Reshaping an antibody against a PTS sugar transporter subunit IIA

The starting design is an antibody Fv whose heavy and light chains both rest against PTS sugar transporter subunit IIA from a Spirochaetaceae bacterium. All structures are modeled, and the binding effects estimated from them have not been tested experimentally.

Target: MHQGFFAPGSVVWDLAGRNKYEAIRDTIHGTTTFRSIPGLDLQEFTREVIAREEEQSTGFGRGIAIAHGRTPQVPTSEIALGVSRGGIDFQAFDGRPVHLLFVVASHPDRQIDYLRILSSLATLARSELFRQDLLACLCPEEVERKVSSAFNGVLQRSYAL

Starting design: VH: EVQLQESGPSLVKPSQTLSLTCSVTGDSITSRIWNWIRKFPGNKLEYMGYIRYSGSTKYNPSLESRISITRDTSKNQYYLQLNSVTTEDTATYFCARKLGPFMLAYWGQGTTLTVSS VL: QAVVTQESALTTSPGETVTLTCRSSTGAGLLDILANWVQEKPDHLFTGLIGGMLDRIPGVPARFSGSLIGDKAALTITGAQTEDEAIYFCALDLGDHIVFGGGTKLTVL

Co-folded model of the target and the binder:
């Protein structure tokens, strides 16, 4: 069980006007979430996440994308968030641009942990109020606090099911 | 509007290779992931595998030794080959495409194939 | 390998609300993102109804909705119609593979 997600340095704010592949790259390279992991090859991880995005768009609709990659170079799952106030085209099923790009790294042997993270992010994505609240933030630190509180609360409840 | 249409023989003999075509209109097969699914008598569905926009494939492990999925981008078609068929491969075969993550939206009309002597 | 379990058959009447359920051996906490509902009408006419995050696929009538009920994924038809008589499959989309349930035959009398 992860101790908590979205620590300081886990958010890139603001992703400006770029395509989805650049957004993925900038979220991975722009956060201490991934840069601080000993032995993580950021270029290789970025290629893995992009390859999965090409396999199937991770634009879930409602302004959310949840991109992911598997790597044995992470001991536990990790999540970073890229915020685009202007929106990025992920070819989401609802035609809406993505404003909240979550990037998840997971160990191949920890599939259940990864899927709980996806389910918790999906629960947050259903809340228009939460999405609007994040986009109204004035700095990355405010985003970090709000997403950390909401996500870790949802994740804790998912273990009770 | 995307449309998928399966075609191929309705009858194949045991030990032969089954070969089916999926013709796609309204979208390009170079941009998505394209799937094969089959339905057995008795309402059992089995996922067979996919081909990606890049040409890379992934198969159901239970079929991996016998299955091949390929494409012809100039015809906007992708194909299923299943080698060494038995009567247990008698099924209706569907091509399918997802609309988004975890959204299995678009199915072809299916083509029924019987494996019999 | 995941095992997906559904009711084998249900009967309802026009205008009634009916709920079909889907249980996965992988546990309840993942059904809200992985579960799909697919309708099969006669002559192998397959139509996706509900997809990831329990969203209705565009063009599907509003009487169809996806939810979680307890440890199961659920498809609810509010105000069933005679044309809803069909087989309904639950499918878990695991990304690289899809696992199907055995299907629920819904009769509308």
């Amino acid at each position: 069980m992860h101790q908590g997600f979205f620590a300081p340095g886990s958010v890139v704010w603001d992703l400006a006007g770029r395509n989805k592949y650049e957004a993925i790259r900038d979220t991975i390279h722009g956060t201490t979430t991934f840069r601080s992991i000993p032995g993580l090859d950021l270029q290789e991880f970025t290629r893995e996440v992009i390859a999965r995005e090409e396999e199937q768009s991770t634009g879930f609709g409602r302004g959310i994308a949840i991109a992911h990659g598997r790597t044995p170079q992470v001991p536990t799952s990790e999540i970073a968030l890229g915020v685009s106030r202007g929106g990025i085209d992920f070819q989401a099923f609802d035609g809406r641009p993505v404003h909240l790009l979550f990037v998840v790294a997971s160990h191949p042997d920890r599939q259940i942990d990864y899927l709980r993270i996806l389910s918790s992010l999906a629960t947050l994505a259903r809340s228009e109020l939460f999405r609007q609240d994040l986009l109204a933030c004035l700095c990355p630190e405010e985003v970090e606090r709000k997403v950390s509180s909401a996500f870790n609360g949802v994740l804790q409840r998912s273990y009770a099911l | 509007e995307v449309q998928l249409q399966e075609s191929g023989p309705s009858l194949v003999k045991p030990s032969q290779t089954l070969s089916l075509t999926c013709s796609v209109t309204g979208d390009s097969i170079t941009s998505r992931i394209w799937n094969w699914i089959r339905k057995f008598p008795g309402n059992k569905l089995e996922y067979m595998g996919y081909i990606r926009y890049s040409g890379s494939t992934k198969y159901n492990p239970s079929l991996e030794s016998r299955i091949s999925i390929t494409r012809d981008t100039s015809k906007n078609q992708y194909y299923l080959q299943l080698n060494s068929v038995t009567t247990e491969d008698t099924a209706t075969y569907f091509c399918a495409r997802k609309l988004g993550p975890f959204m299995l939206a678009y199915w072809g009309q299916g083509t029924t194939l019987t494996v019999s002597s | 390998q995941a095992v997906v379990t559904q009711e084998s058959a249900l009967t309802t009447s026009p205008g009634e609300t009916v709920t079909l359920t889907c249980r996965s051996s992988t546990g309840a906490g993942l059904l809200d993102i992985l579960a799909n509902w697919v309708q099969e009408k006669p002559d192998h006419l397959f139509t996706g109804l509900i997809g990831g995050m329990l969203d209705r696929i565009p063009g599907v009538p509003a009487r169809f909705s996806g939810s979680l009920i307890g440890d199961k994924a659920a498809l609810t038809i509010t105000g069933a119609q005679t044309e809803d008589e069909a087989i309904y499959f639950c499918a878990l989309d695991l990304g690289d593979h899809i696992v199907f349930g055995g299907g629920t035959k819904l009769t509308v009398l």

Binder residues carry H: (heavy) or L: (light), and target residues have no prefix. Numbering is sequential along each chain.

The third heavy loop lays H:Pro101 and H:Phe102 against Phe60, and H:Leu99 and H:Met103 against Phe93. The other heavy loops meet Glu54 through Gln56, while the first light loop follows the helix from Leu115 to Arg126. This design is the first reference, meaning the best so far, on which each new design is built.

1. Q: H:Gly100 only grazes Gln56 and Phe93. What does leucine in its place do? A: It is predicted to weaken binding, so the reference stands. No reliable pose emerges. The loop may need glycine's flexibility or small size.

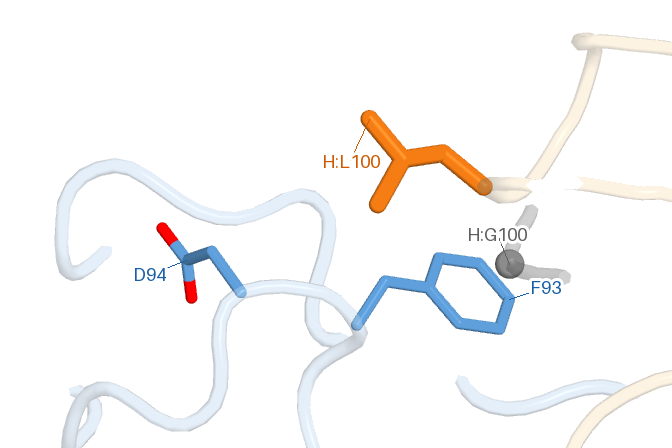
Leucine (orange) in place of H:Gly100 (gray), with target residues Phe93 and Asp94 (blue). Here and below, any dashes link polar atoms that lie close in one sampled model; the discussion ignores those that don't recur across predictions.

2. Q: H:Met103 rests on Phe93, and L:Leu30 on Leu115. What about glutamate in place of H:Met103 and threonine in place of L:Leu30? A: The pair is expected to hurt greatly and is dropped. The binder's placement becomes uncertain. Both replacements put polar groups at hydrophobic contacts, so either could be responsible.

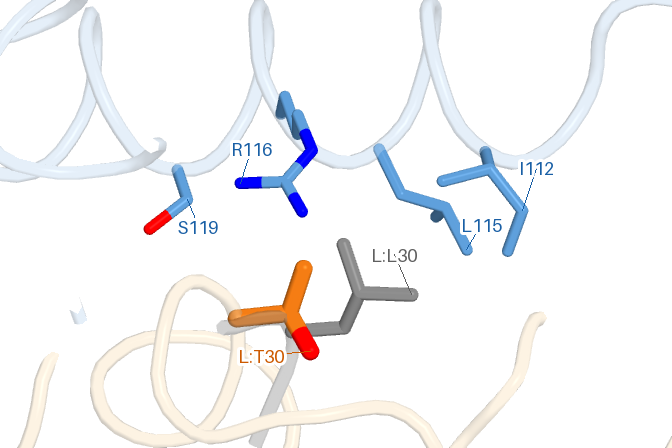
Threonine in place of L:Leu30, with Ile112, Leu115, Arg116 and Ser119.

3. Q: H:Arg52 lies against Glu55. How does isoleucine fare in its place? A: This is a poorer predicted binder, and arginine stays. Its contacts cannot be assigned, but a short nonpolar side chain probably suits the acidic neighbor less well.

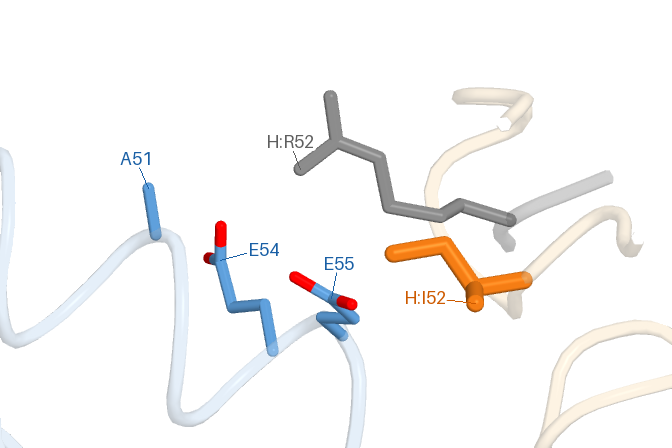
Isoleucine in place of H:Arg52, overlaid on the earlier pose beside Glu54 and Glu55.

4. Q: H:Ile33 contacts Glu55 and Gln56, while H:Gly100 skims Gln56 and Phe93. What follows from threonine in place of H:Ile33 and aspartate in place of H:Gly100? A: Together they are predicted to destabilize the complex, and neither is kept. The pose is unresolved. A need for glycine would fit design 1 too, though losing isoleucine may contribute.

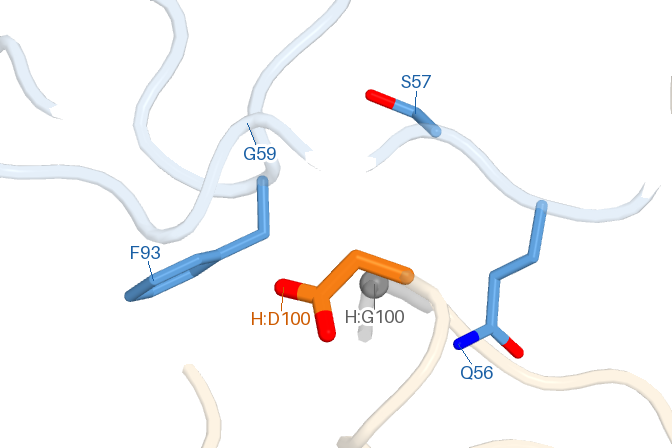
Aspartate in place of H:Gly100, overlaid on the earlier pose beside Gln56, Ser57 and Phe93.

5. Q: H:Tyr53 leans on Glu54. What does tryptophan in its place do? A: Predicted binding weakens, so tyrosine remains. The larger ring may be hard to accommodate, although there is no dependable pose to show it.

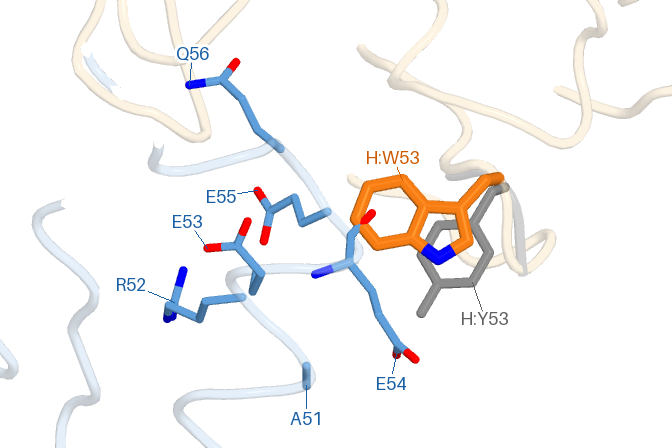
Tryptophan in place of H:Tyr53, overlaid on the earlier pose beside Ala51 through Gln56.

6. Q: L:Asp55 forms a salt bridge with Arg62 and touches Phe93, while L:Asp96 just reaches Arg70. What about glutamate in place of L:Asp55 and tyrosine in place of L:Asp96? A: The combination is expected to hurt and is set aside. Its contacts are uncertain. Lengthening one acid or removing the other may disturb pairing with the target's arginines.

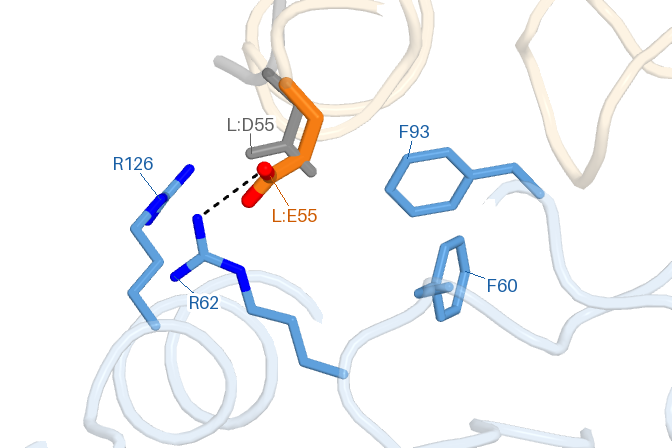
Glutamate in place of L:Asp55, with Phe60, Arg62, Phe93 and Arg126.

7. Q: H:Tyr50 has no lasting target contact. What happens with phenylalanine in its place? A: The design is a poorer predicted binder, leaving the reference unchanged. It has no trustworthy pose, and target contacts do not explain why the hydroxyl matters.

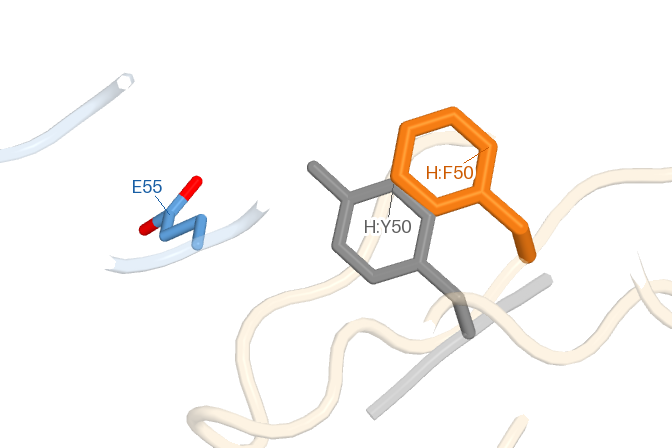
Phenylalanine in place of H:Tyr50, with Glu55.

8. Q: L:Asp32 hydrogen-bonds to Ser119 and forms a salt bridge with Arg126. How does leucine fare in its place? A: It is predicted to strengthen binding greatly, and this design becomes the reference. Leucine settles against Ala122, Thr123 and Arg126, while L:Leu30 gains contact with Arg116 and L:Met53 with Arg126. This stretch of helix may prefer an uncharged partner, since stripping water from aspartate can cost more than its polar bonds repay.

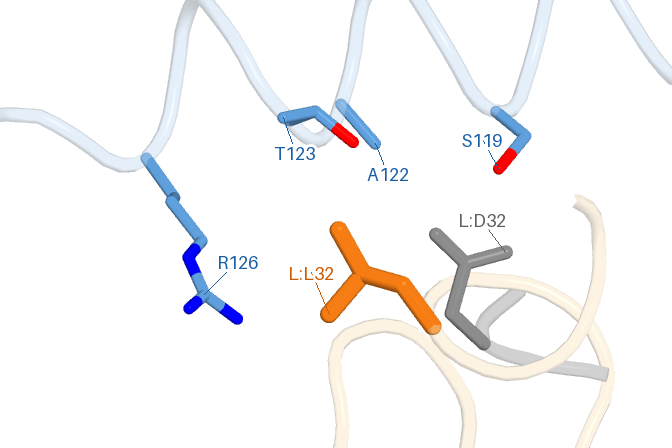
Leucine in place of L:Asp32, with Ser119, Ala122, Thr123 and Arg126.

9. Q: H:Thr30 makes no persistent contact, and the L:Gly29 backbone hydrogen-bonds to Ser119. What about serine in place of H:Thr30 and valine in place of L:Gly29? A: Predicted binding is about the same, so the reference holds. Valine preserves the backbone bond and reaches Ser158, while serine stays unengaged. The added contact may be worth little, or the replacements may offset each other.

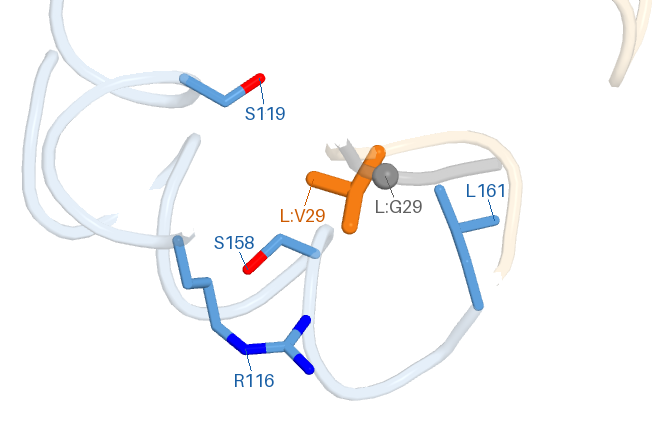
Valine in place of L:Gly29, with Arg116, Ser119 and Ser158.

10. Q: H:Arg32 bonds backbone to backbone with Glu55, and L:Leu30 lies against Leu115 and Arg116. What follows from glycine in place of H:Arg32 and alanine in place of L:Leu30? A: This much poorer predicted binder is discarded. No clear pose is found. Glycine may loosen the heavy loop and alanine may sacrifice helix packing, but their effects cannot be separated.

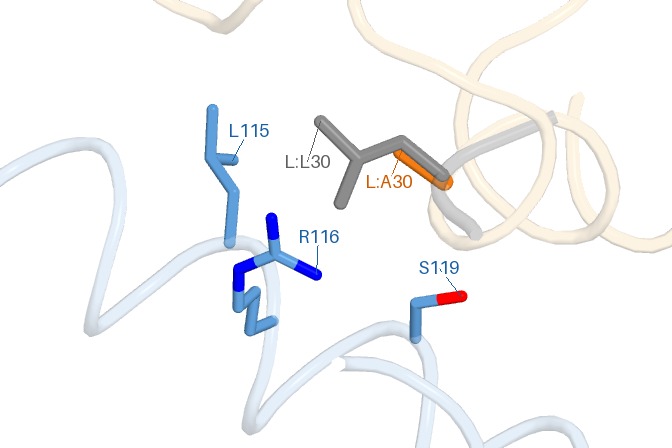
Alanine in place of L:Leu30, overlaid on the earlier pose beside Leu115, Arg116 and Ser119.

11. Q: H:Lys58 has no regular partner on the target. What does tyrosine in its place do? A: It is expected to make little difference and is not adopted. Tyrosine finds no partner either, which probably explains the tolerance.

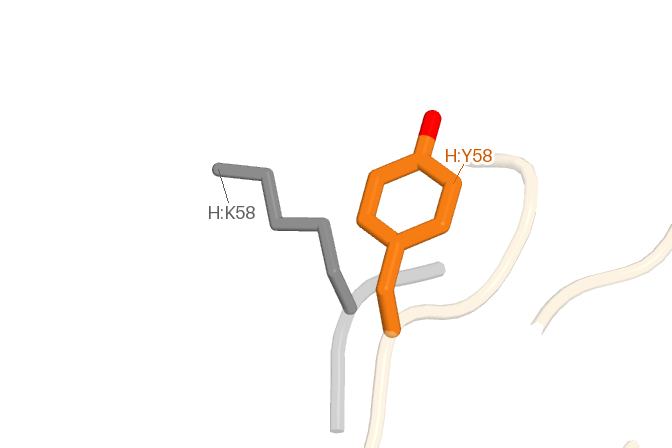
Tyrosine in place of H:Lys58, with no target residue close enough to draw.

12. Q: What happens with only serine in place of H:Thr30, which lacks a stable target contact? A: It is predicted to weaken binding, so threonine stays. Serine also lacks such a contact, leaving the loss unexplained. The result suggests that valine compensates for it in design 9.

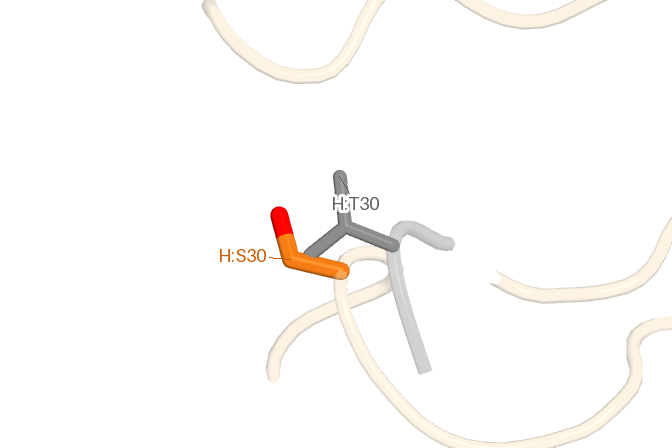
Serine in place of H:Thr30, with no target residue within drawing range.

13. Q: L:Leu32 touches Ala122, Thr123 and Arg126, while L:Ile33 touches Phe60, Leu118, Ser119 and Ala122. What about serine in place of L:Leu32 and leucine in place of L:Ile33? A: Predicted stability is essentially unchanged, and the reference remains. Serine hydrogen-bonds to Thr123, and L:Leu33 keeps isoleucine's partners. H:Phe102 also gains contact with Leu115, and L:Met53 with Arg62. Though the replacements are not separated, this hints that design 8 owes more to removing aspartate than to leucine specifically.

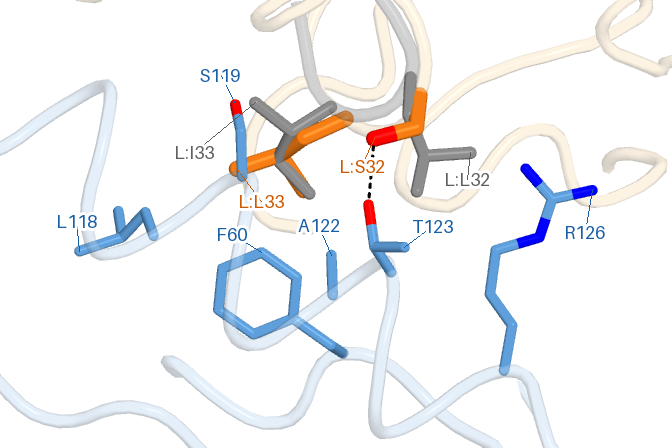
Serine in place of L:Leu32 and leucine in place of L:Ile33, with Phe60, Leu118, Ala122 and Thr123.

14. Q: L:Gly29 bonds to Ser119 through its backbone, and L:Gly95 has no consistent contact. What follows from valine in place of L:Gly29 and glutamate in place of L:Gly95? A: The pair is predicted to stabilize the complex, and both enter the reference. Glutamate forms salt bridges with the target's Arg52 and Arg70, and it touches and hydrogen-bonds to Tyr114. Valine retains the Ser119 bond and meets Arg116 and Ser158, while L:Met53 adds Arg62 and Ile64. Charge pairing and extra packing plausibly both contribute.

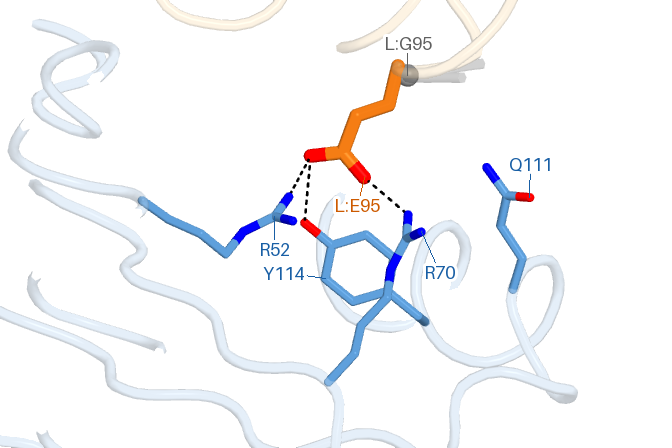
Glutamate in place of L:Gly95, with the target's Arg52, Arg70, Gln111 and Tyr114.

15. Q: H:Ile29 makes no sustained target contact. How does arginine fare in its place? A: It is expected to help and joins the reference. Arginine has no steady partner either, but H:Thr30 now bonds backbone to backbone with Ser57. H:Ser31 gains a hydrogen bond to Gln56 and H:Ile33 gains packing there, while H:Tyr53 eases off Glu55. The benefit seems indirect, perhaps through a reshaped first heavy loop.

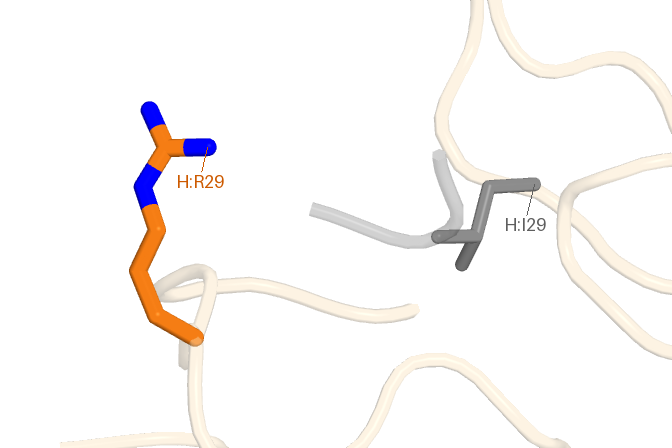
Arginine in place of H:Ile29, with the earlier binder overlaid on the new pose and no target residue within drawing range.

16. Q: H:Tyr53 now only brushes Glu55, and L:Leu32 sits against Ala122, Thr123 and Arg126. What about phenylalanine in place of H:Tyr53 and tryptophan in place of L:Leu32? A: Predicted binding weakens sharply, and neither is kept. Phenylalanine has no lasting contact, tryptophan retains only Arg126, and L:Met53 loses Arg62 and Arg126. Tryptophan may be too bulky for a site that accepts leucine or serine, though the missing tyrosine hydroxyl could also matter.

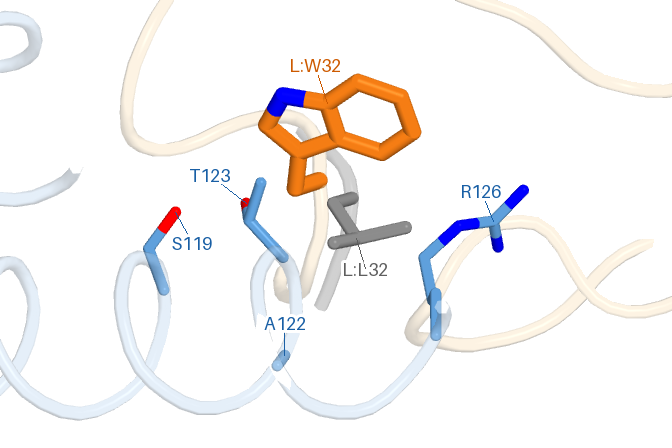
Tryptophan in place of L:Leu32, with Ser119, Ala122, Thr123 and Arg126.

Design 15 is the best overall and a far better predicted binder than the start. It carries leucine in place of L:Asp32, valine in place of L:Gly29, glutamate in place of L:Gly95 and arginine in place of H:Ile29.

Final design: VH: EVQLQESGPSLVKPSQTLSLTCSVTGDSRTSRIWNWIRKFPGNKLEYMGYIRYSGSTKYNPSLESRISITRDTSKNQYYLQLNSVTTEDTATYFCARKLGPFMLAYWGQGTTLTVSS VL: QAVVTQESALTTSPGETVTLTCRSSTGAVLLLILANWVQEKPDHLFTGLIGGMLDRIPGVPARFSGSLIGDKAALTITGAQTEDEAIYFCALDLEDHIVFGGGTKLTVL

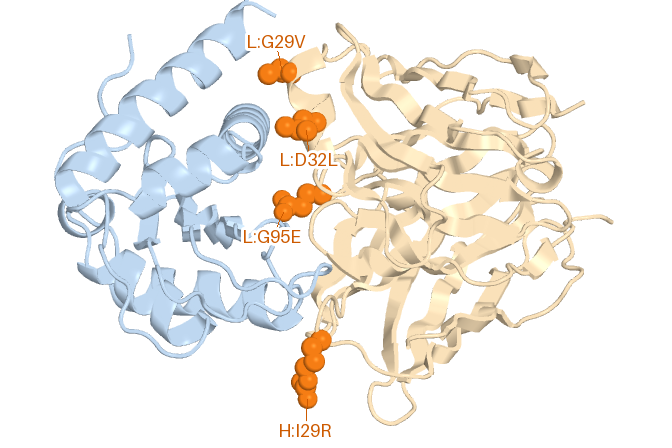
The whole final complex, with the target pale blue, the binder pale orange and side chains that differ from the start as orange spheres.

Against this target, the predictions favor moderately sized, uncharged side chains along the helix from Leu115 to Arg126, supplied by L:Val29, L:Leu30, L:Leu32 and L:Ile33. They favor hydrophobic cover for Phe60 from H:Pro101, H:Phe102 and L:Met53, and for Phe93 from H:Leu99 and H:Met103. Around that core, the preferred design pairs opposite charges: L:Glu95 with Arg52 and Arg70, L:Asp96 with Arg70, L:Asp55 with Arg62, and H:Arg52 with Glu55. Its first heavy loop, carrying H:Arg29, hydrogen-bonds along Glu55 through Ser57.

The predictions also favor keeping H:Gly100, H:Thr30, H:Tyr50 and H:Tyr53, and avoiding aspartate at L:32. More tentatively, because the evidence comes from paired replacements, they argue against a bulky ring at L:32, a small or polar side chain at L:30, and an acid at H:103.